# Side-chain replacements in a minibinder against a Vibrio beta-propeller protein

The target was a PQQ-binding-like beta-propeller repeat protein from Vibrio, possibly a single domain of it.

Target sequence: ALPICFNGQLTSIDLQSGRPMWKRSYSSATDLATDGSRLYLVTDKDHLVAVDARSGTELWSNKKLEYRQLSAPVMINNHVVVGDSEGYLHWLNRSTGEFVAQQLIDDSGFAVSPVVTSGGYVLVTRNGDVKKLTINK

Starting minibinder: PSEFEQMVNNHEKYIKENGEDVDQLIRGAQDMAASPAKSILEYLLAGDDSEETKESLKNLREETKDLKLLIAILKEVKERLAQ

This is the structural model for those sequences.
């Protein structure tokens, strides 16, 4: 199954036949994240959604961050992580979509999604600050 | 015909029959291909060598290969449609 996003839909294409295997109506606002079996996306309303890549089944949806202008999701261990325009970093359980932690980094917001590094991650704020944090959580 | 040519034929037929926009399909596949590639990099940088991570890397590498093949197929269809 090869899920691609176009024309307001997430469509899984069968490589051999060229036919859709499944379609779902998601308007993704950002790049998707994937571990090869699950897809994580932020909708244009800033809902964070997990989808099973094989079936297209929605595994969970978290709508609590609606309209907060979320960054593209990043997987860090067992979490899905997004930043918002207020400078908060939100940590959600990757399996359930439930909040684990929320932390204010810098009220200027983020220039890019968090970048995973060896033993940590890097944040770039809109003020141009670069912060490297350890993965302890 | 080769396996590749068979897939191109199949994709061309579906695209023509359903009026699909091949340029949108190519763009969508290209955009998607960046996601598993980025995840592979992130897993490698994290240095986790658990069995769960090894399985994820295997699946991500297979997806990357298949998306590249899909892009090649769609580009060939686009070439045929331009003739």
């Amino acid at each position: 199954a090869l899920p691609i996003c176009f024309n307001g839909q997430l469509t899984s294409i069968d490589l051999q036949s060229g036919r859709p295997m499944w379609k779902r109506s998601y308007s993704s606002a950002t790049d998707l994240a994937t571990d090869g079996s699950r897809l994580y996306l932020v909708t244009d309303k800033d809902h964070l959604v997990a989808v099973d890549a094989r079936s297209g089944t929605e595994l969970w949806s978290n709508k609590k961050l609606e309209y907060r202008q979320l960054s593209a999701p990043v997987m860090i261990n067992n979490h899905v992580v997004v930043g918002d325009s207020e400078g908060y970093l939100h940590w959600l359980n990757r399996s359930t979509g439930e909040f684990v932690a929320q932390q204010l980094i810098d009220d200027s917001g983020f220039a890019v999604s968090p970048v995973v590094t060896s033993g940590g991650y890097v944040l770039v704020t809109r003020n141009g600050d670069v912060k490297k944090l350890t993965i302890n959580k | 015909p080769s396996e590749f040519e068979q897939m191109v034929n199949n994709h061309e037929k579906y695209i023509k029959e359903n009026g699909e926009d091949v340029d949108q399909l190519i763009r969508g596949a290209q955009d998607m291909a960046a996601s598993p590639a980025k995840s592979i990099l992130e897993y490698l940088l994290a240095g986790d060598d658990s069995e769960e991570t090894k399985e994820s890397l295997k699946n991500l590498r297979e997806e990357t290969k298949d998306l590249k093949l899909l892009i090649a197929i769609l580009k060939e269809v686009k070439e045929r449609l331009a003739q």

All structures and outcomes described here were computed rather than measured, and real binding may differ.

## Helix 2 and its neighbours

It would seem from the prediction that the binder replacements E17->R, L25->R and Y43->A left affinity far lower. R25 kept the leucine's contact with target F6 and added a hydrogen bond to the target's G18 backbone, while R17 and A43 made no steady contact. The binder shifted, and its S39 lost a hydrogen bond to the backbone of target T34. The starting design remained the current lead.

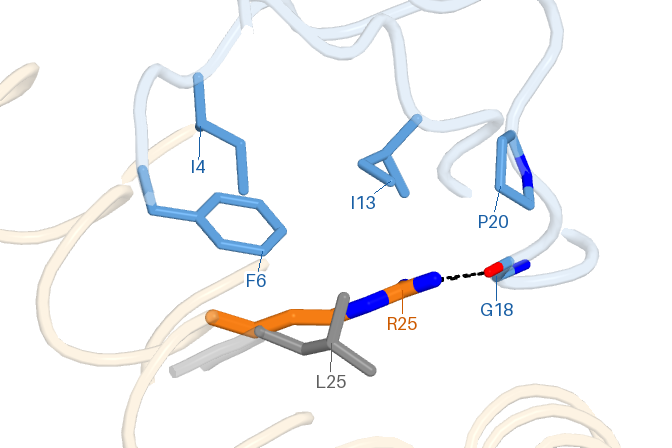
Binder L25->R near target F6 and G18, with the old side chain gray, the new one orange and target residues blue. These views use one predicted model apiece and draw its polar contacts as dashes; the text counts only contacts that most of the models share.

E42->T had essentially no effect on predicted binding and was not kept. Threonine lay against target V116 as glutamate had, suggesting that this contact did not require a long, charged side chain.

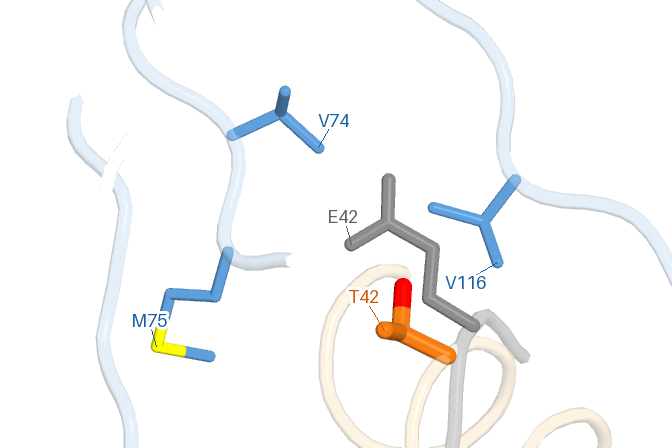
Binder E42->T near target V74, M75 and V116.

The modelled affinity of the variant with M7->L, H11->E and L25->E probably sank far below that of the current lead. M7 had rested on target L15 and Q16, H11 had hydrogen-bonded to the target's L15 backbone, and L25 had met target F6. None of the new residues held a steady contact, and the binder docked differently.

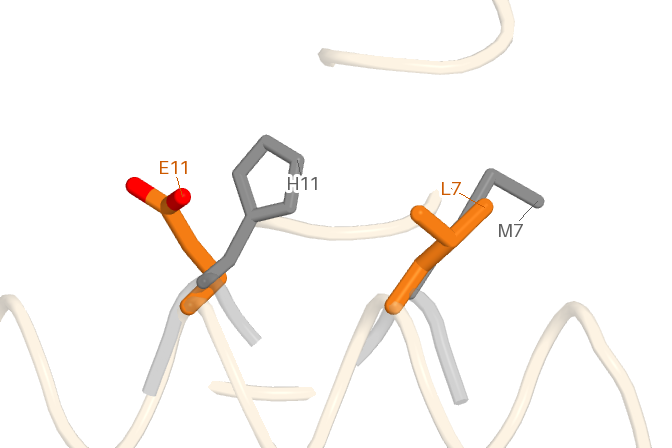
Binder H11->E and M7->L, with the old binder laid onto the new pose and no target residues drawn.

Predicted affinity after S39->N was greatly reduced. Asparagine did not reproduce the serine's hydrogen bond to the backbone of target T34, and binder P36 and L45 lost their contacts with target T34 and T117. The site probably needed a small hydroxyl, with the bulkier amide fitting poorly.

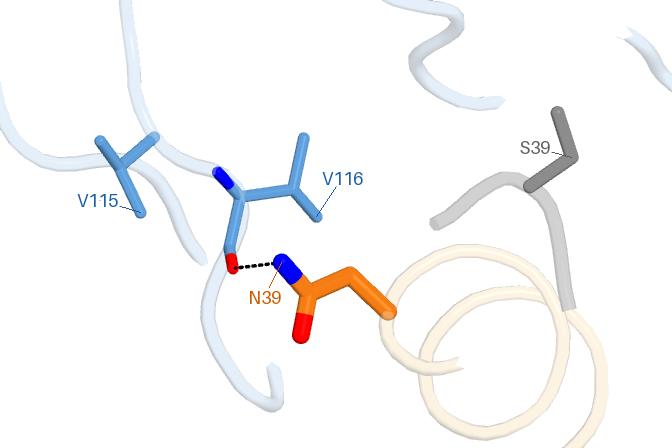
Binder S39->N near target V115 and V116, with the old binder laid onto the new pose.

For E42->I, D66->P and L69->F, computed binding was lower. The binder shifted, with I42 meeting target V112 and V115 instead of V116. P66 lost target L15, and F69 only grazed it. Proline may have distorted helix 3, although its effect was not isolated.

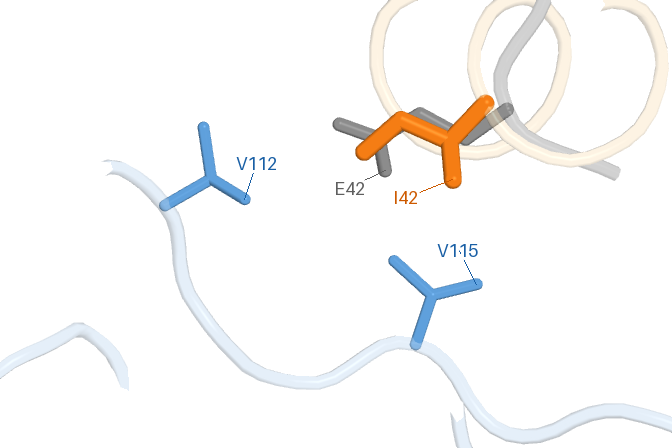
Binder E42->I near target V112 and V115, with the old binder laid onto the new pose.

## Helices 1 and 3 around the target's L15 loop

Against the current lead, Y14->E, G28->M and L70->M were predicted to make a much poorer binder. No reliable complex emerged, so the new contacts were unknown. The variant lacked the aromatic ring that had covered target G18, R19 and P20 and the leucine on target L2 and L15, while adding bulk near target I4 and C5.

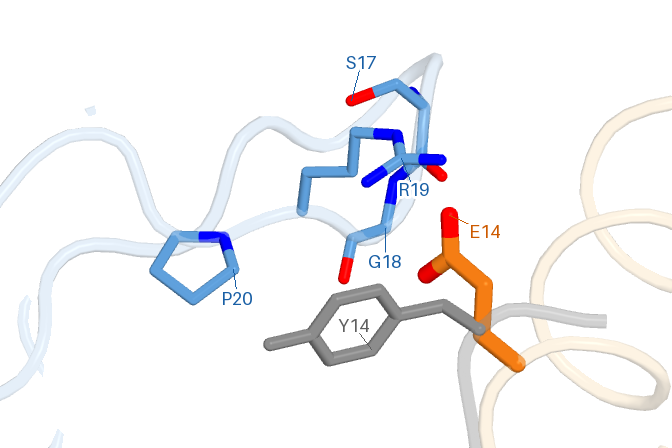
Binder Y14->E near target S17 to P20, with the variant laid onto the earlier pose.

It would seem that D66->Q, L69->M and L70->V left predicted affinity far lower, again without a dependable binding position. All the original residues had touched target L15, so reshaping them together may have spoiled the fit around this hydrophobic side chain.

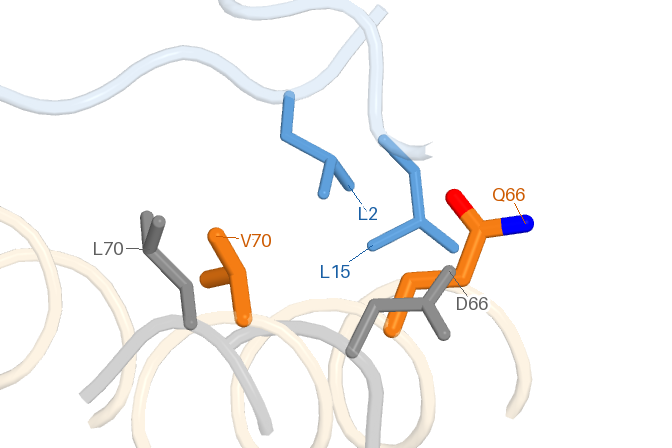
Binder L70->V and D66->Q near target L2 and L15.

E3->R with Y43->V weakened modelled binding. R3 gained a hydrogen bond to target Q16, but V43 lost the tyrosine's light contacts with target D35, M75 and R94. The shorter reach at position 43 may have outweighed the new bond.

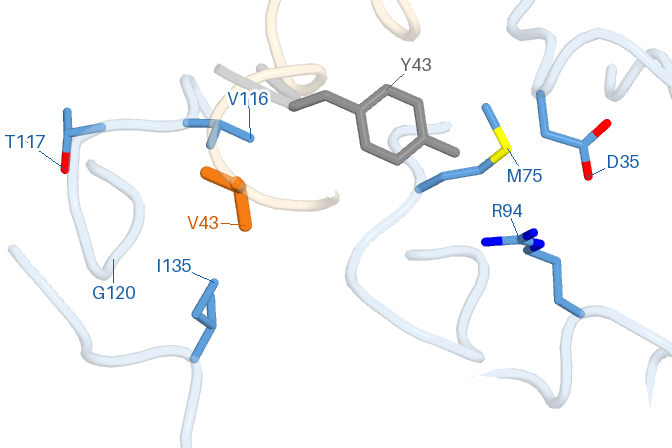
Binder Y43->V near target D35, M75 and R94.

## Helix 2 from the target's N7 to its S118

The predicted affinity of the variant with G28->D, E42->Q and L45->E probably rose above that of the current lead. D28 reached target N7, and Q42 stayed on target V116. E45 retained the leucine's contact with target T117 and added a hydrogen bond to the backbone of target S118, an exposed loop position plausibly suited to a polar partner. Credit could not be divided among the replacements, and all were carried forward as the current lead.

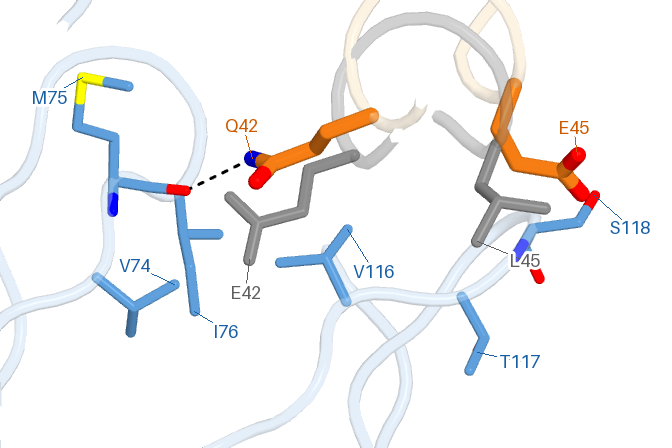
Binder L45->E and E42->Q near target V116, T117 and S118.

Computed affinity after E3->S and D28->E was reduced. In the current lead E3 had hydrogen-bonded to target Q16, a bond that the shorter serine lost. The longer E28 left target N7 for C5 and F6. Either change could have been responsible.

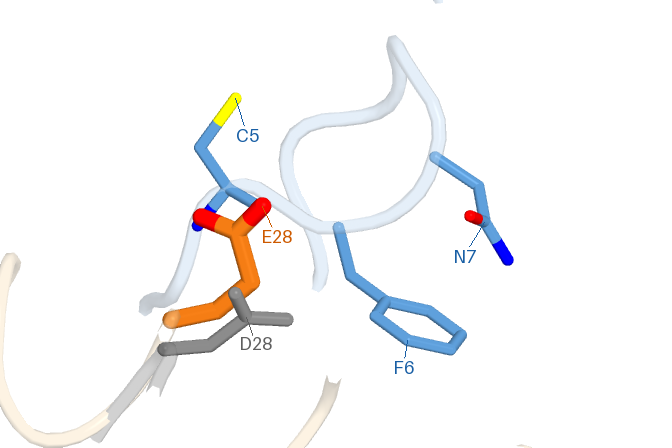
Binder D28->E near target C5, F6 and N7.

For N10->Y, Y14->W and L67->S, predicted binding was far lower, and the binder could not be placed reliably. N10 had hydrogen-bonded to the backbone of target Q16, Y14 had covered target G18 to P20, and L67 had rested on target P3. Larger rings may have crowded the loop, while serine offered less nonpolar surface.

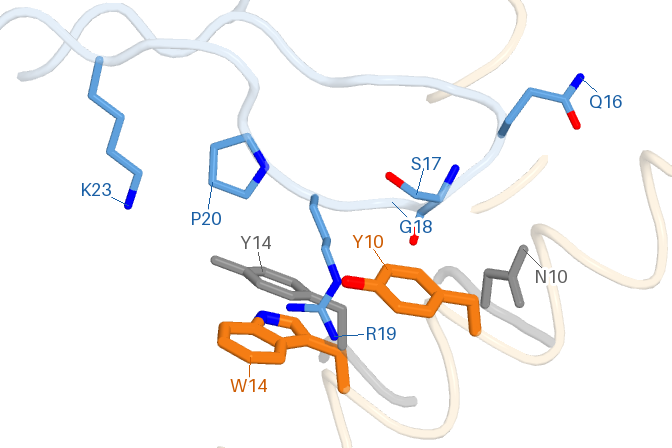
Binder Y14->W and N10->Y near target Q16 to P20, with the variant laid onto the earlier pose.

Against the current lead, E45->D, A46->V and L67->Y were predicted to make a poorer binder. D45 preserved the bond to target S118, V46 brushed target V116 and T117, and Y67 bonded to the backbone of target P3. These contacts did not explain the decline, although elsewhere binder D28 lost target N7 and binder N59 lost its bond to target S37.

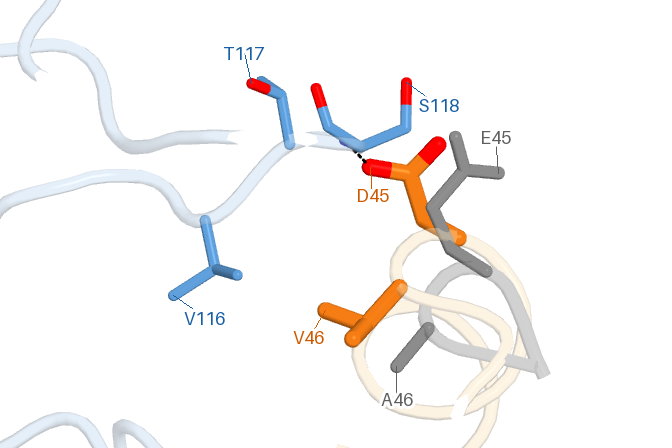
Binder E45->D and A46->V near target V116, T117 and S118.

It would seem from the model that E45->I left affinity lower. Isoleucine still touched target T117 but could not hydrogen-bond through its side chain, and contact with target S118 disappeared. This single replacement suggested that E45 had contributed to the earlier gain.

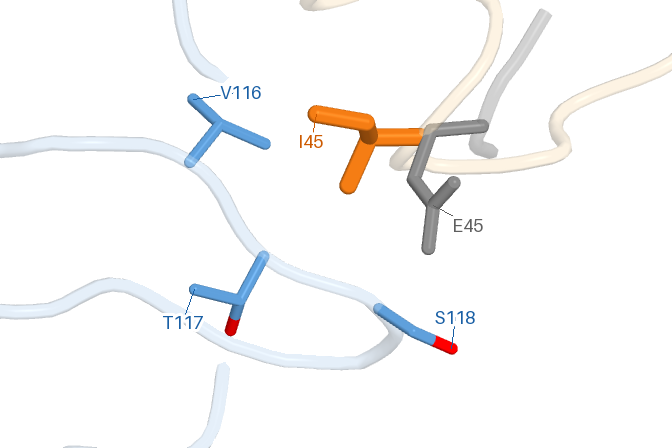
Binder E45->I near target V116, T117 and S118.

## The target's T34 loop and its surroundings

P36->V had little effect on predicted binding and was not kept. Valine only skimmed target T34, on which proline had rested, and binder S35 lost its bond to the target's L32 backbone. Closer contact of binder Y43 with target D35 and M75 may have compensated.

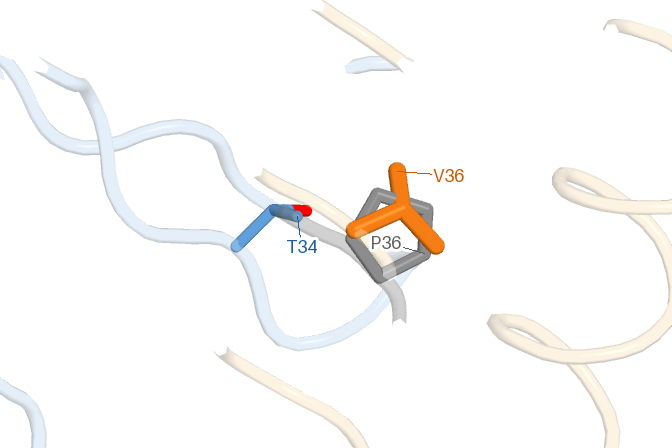
Binder P36->V near target T34.

The computed affinity of the variant with E52->D and E63->M probably exceeded that of the current lead. D52 made no steady contact, whereas E52 had grazed target N78 and R94. M63 gave up the glutamate's hydrogen bond to the target's I4 backbone and settled against target G36. An uncharged chain may have suited this largely nonpolar neighbourhood, but neither replacement was tested alone. The variant became the current lead.

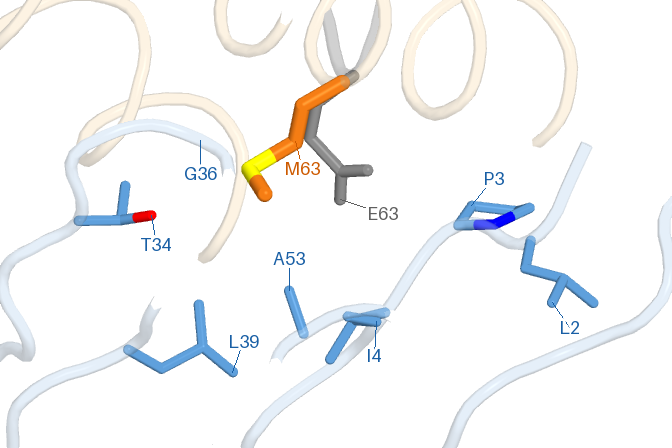
Binder E63->M near target I4, T34 and G36.

Predicted affinity after S35->I was improved, and the replacement joined the current lead. The serine's hydrogen bond to the target's L32 backbone gave way to broader contact with target L32, A33 and T34. Nonpolar coverage was apparently worth more here than the bond. Binder Y43 also engaged target D35 and M75 and bonded to the target's N77 backbone.

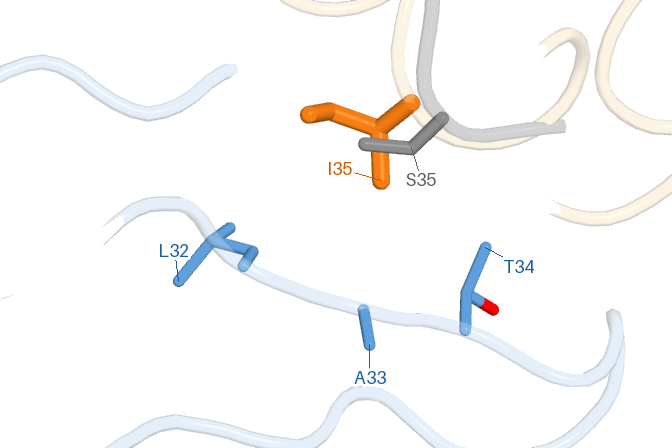
Binder S35->I near target L32, A33 and T34.

For Y43->W and A46->E, modelled binding was lower. Y43 had hydrogen-bonded to target N77 and R94 while lying against target D35 and M75. Tryptophan, which lacks the hydroxyl, kept only a contact with R94. E46, like alanine, scarcely touched the target, making the loss of tyrosine the likelier cause.

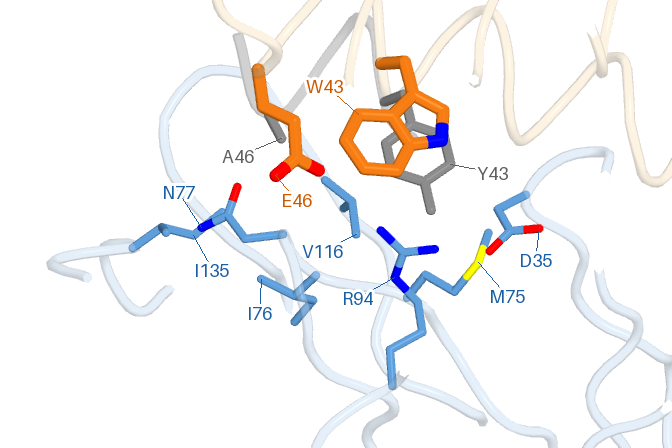
Binder Y43->W and A46->E near target D35, M75, N77 and R94.

Against the current lead, M7->Q, D66->S and L67->N were predicted to make a poorer binder. Q7 kept target Q16 but lost L15. S66 bonded to the backbone of target A1 but left target P3 and L15, while N67 stayed on P3. Uncovering target L15 from both helices was a plausible cost.

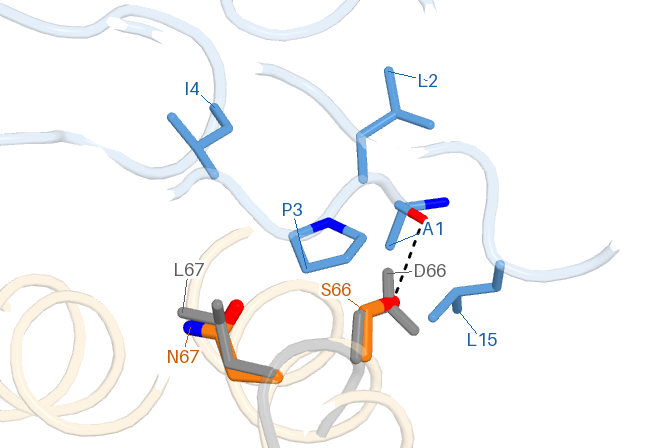
Binder D66->S and L67->N near target A1, P3 and L15.

## What the predictions favor

The best design carried G28->D, S35->I, E42->Q, L45->E, E52->D and E63->M. Its interface was modelled with confidence, and it was predicted to bind far better than the starting design.

Final minibinder: PSEFEQMVNNHEKYIKENGEDVDQLIRDAQDMAAIPAKSILQYLEAGDDSEDTKESLKNLREMTKDLKLLIAILKEVKERLAQ

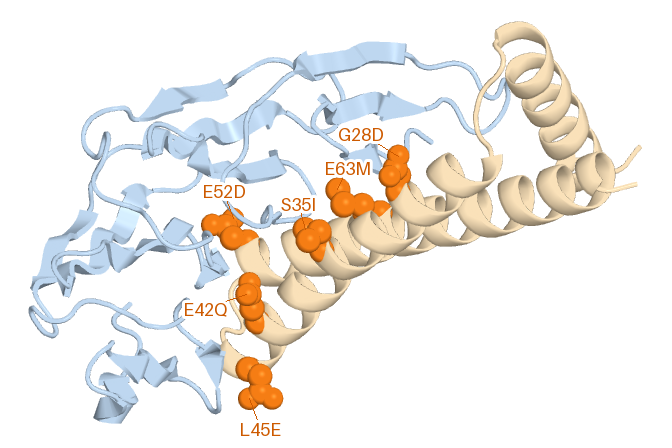
The final complex, with the target pale blue, the binder pale orange and side chains that differ from the start as orange spheres.

The clearest preferences came from single replacements in the binder. The predictions favored hydrophobic isoleucine at 35 against target L32 to T34, a small serine at 39 for the target's T34 backbone, and glutamate at 45 for the target's S118 backbone. Positions 36 and 42 tolerated valine and threonine, respectively.

Combined replacements gave less certain support to binder Y43 between target M75, N77 and R94, to D28 beside target N7, and to M63 on target G36. They also favored keeping the binder's nonpolar M7, L69 and L70 around target L15, its L67 on target P3, and its hydrogen-bonding N10 and H11 and aromatic Y14 along the target's L15 to P20 loop.

The predictions argued against asparagine at binder position 39, isoleucine at 45 and, more tentatively, giving up tyrosine at 14 or 43 or reshaping several contacts around target L15 at once.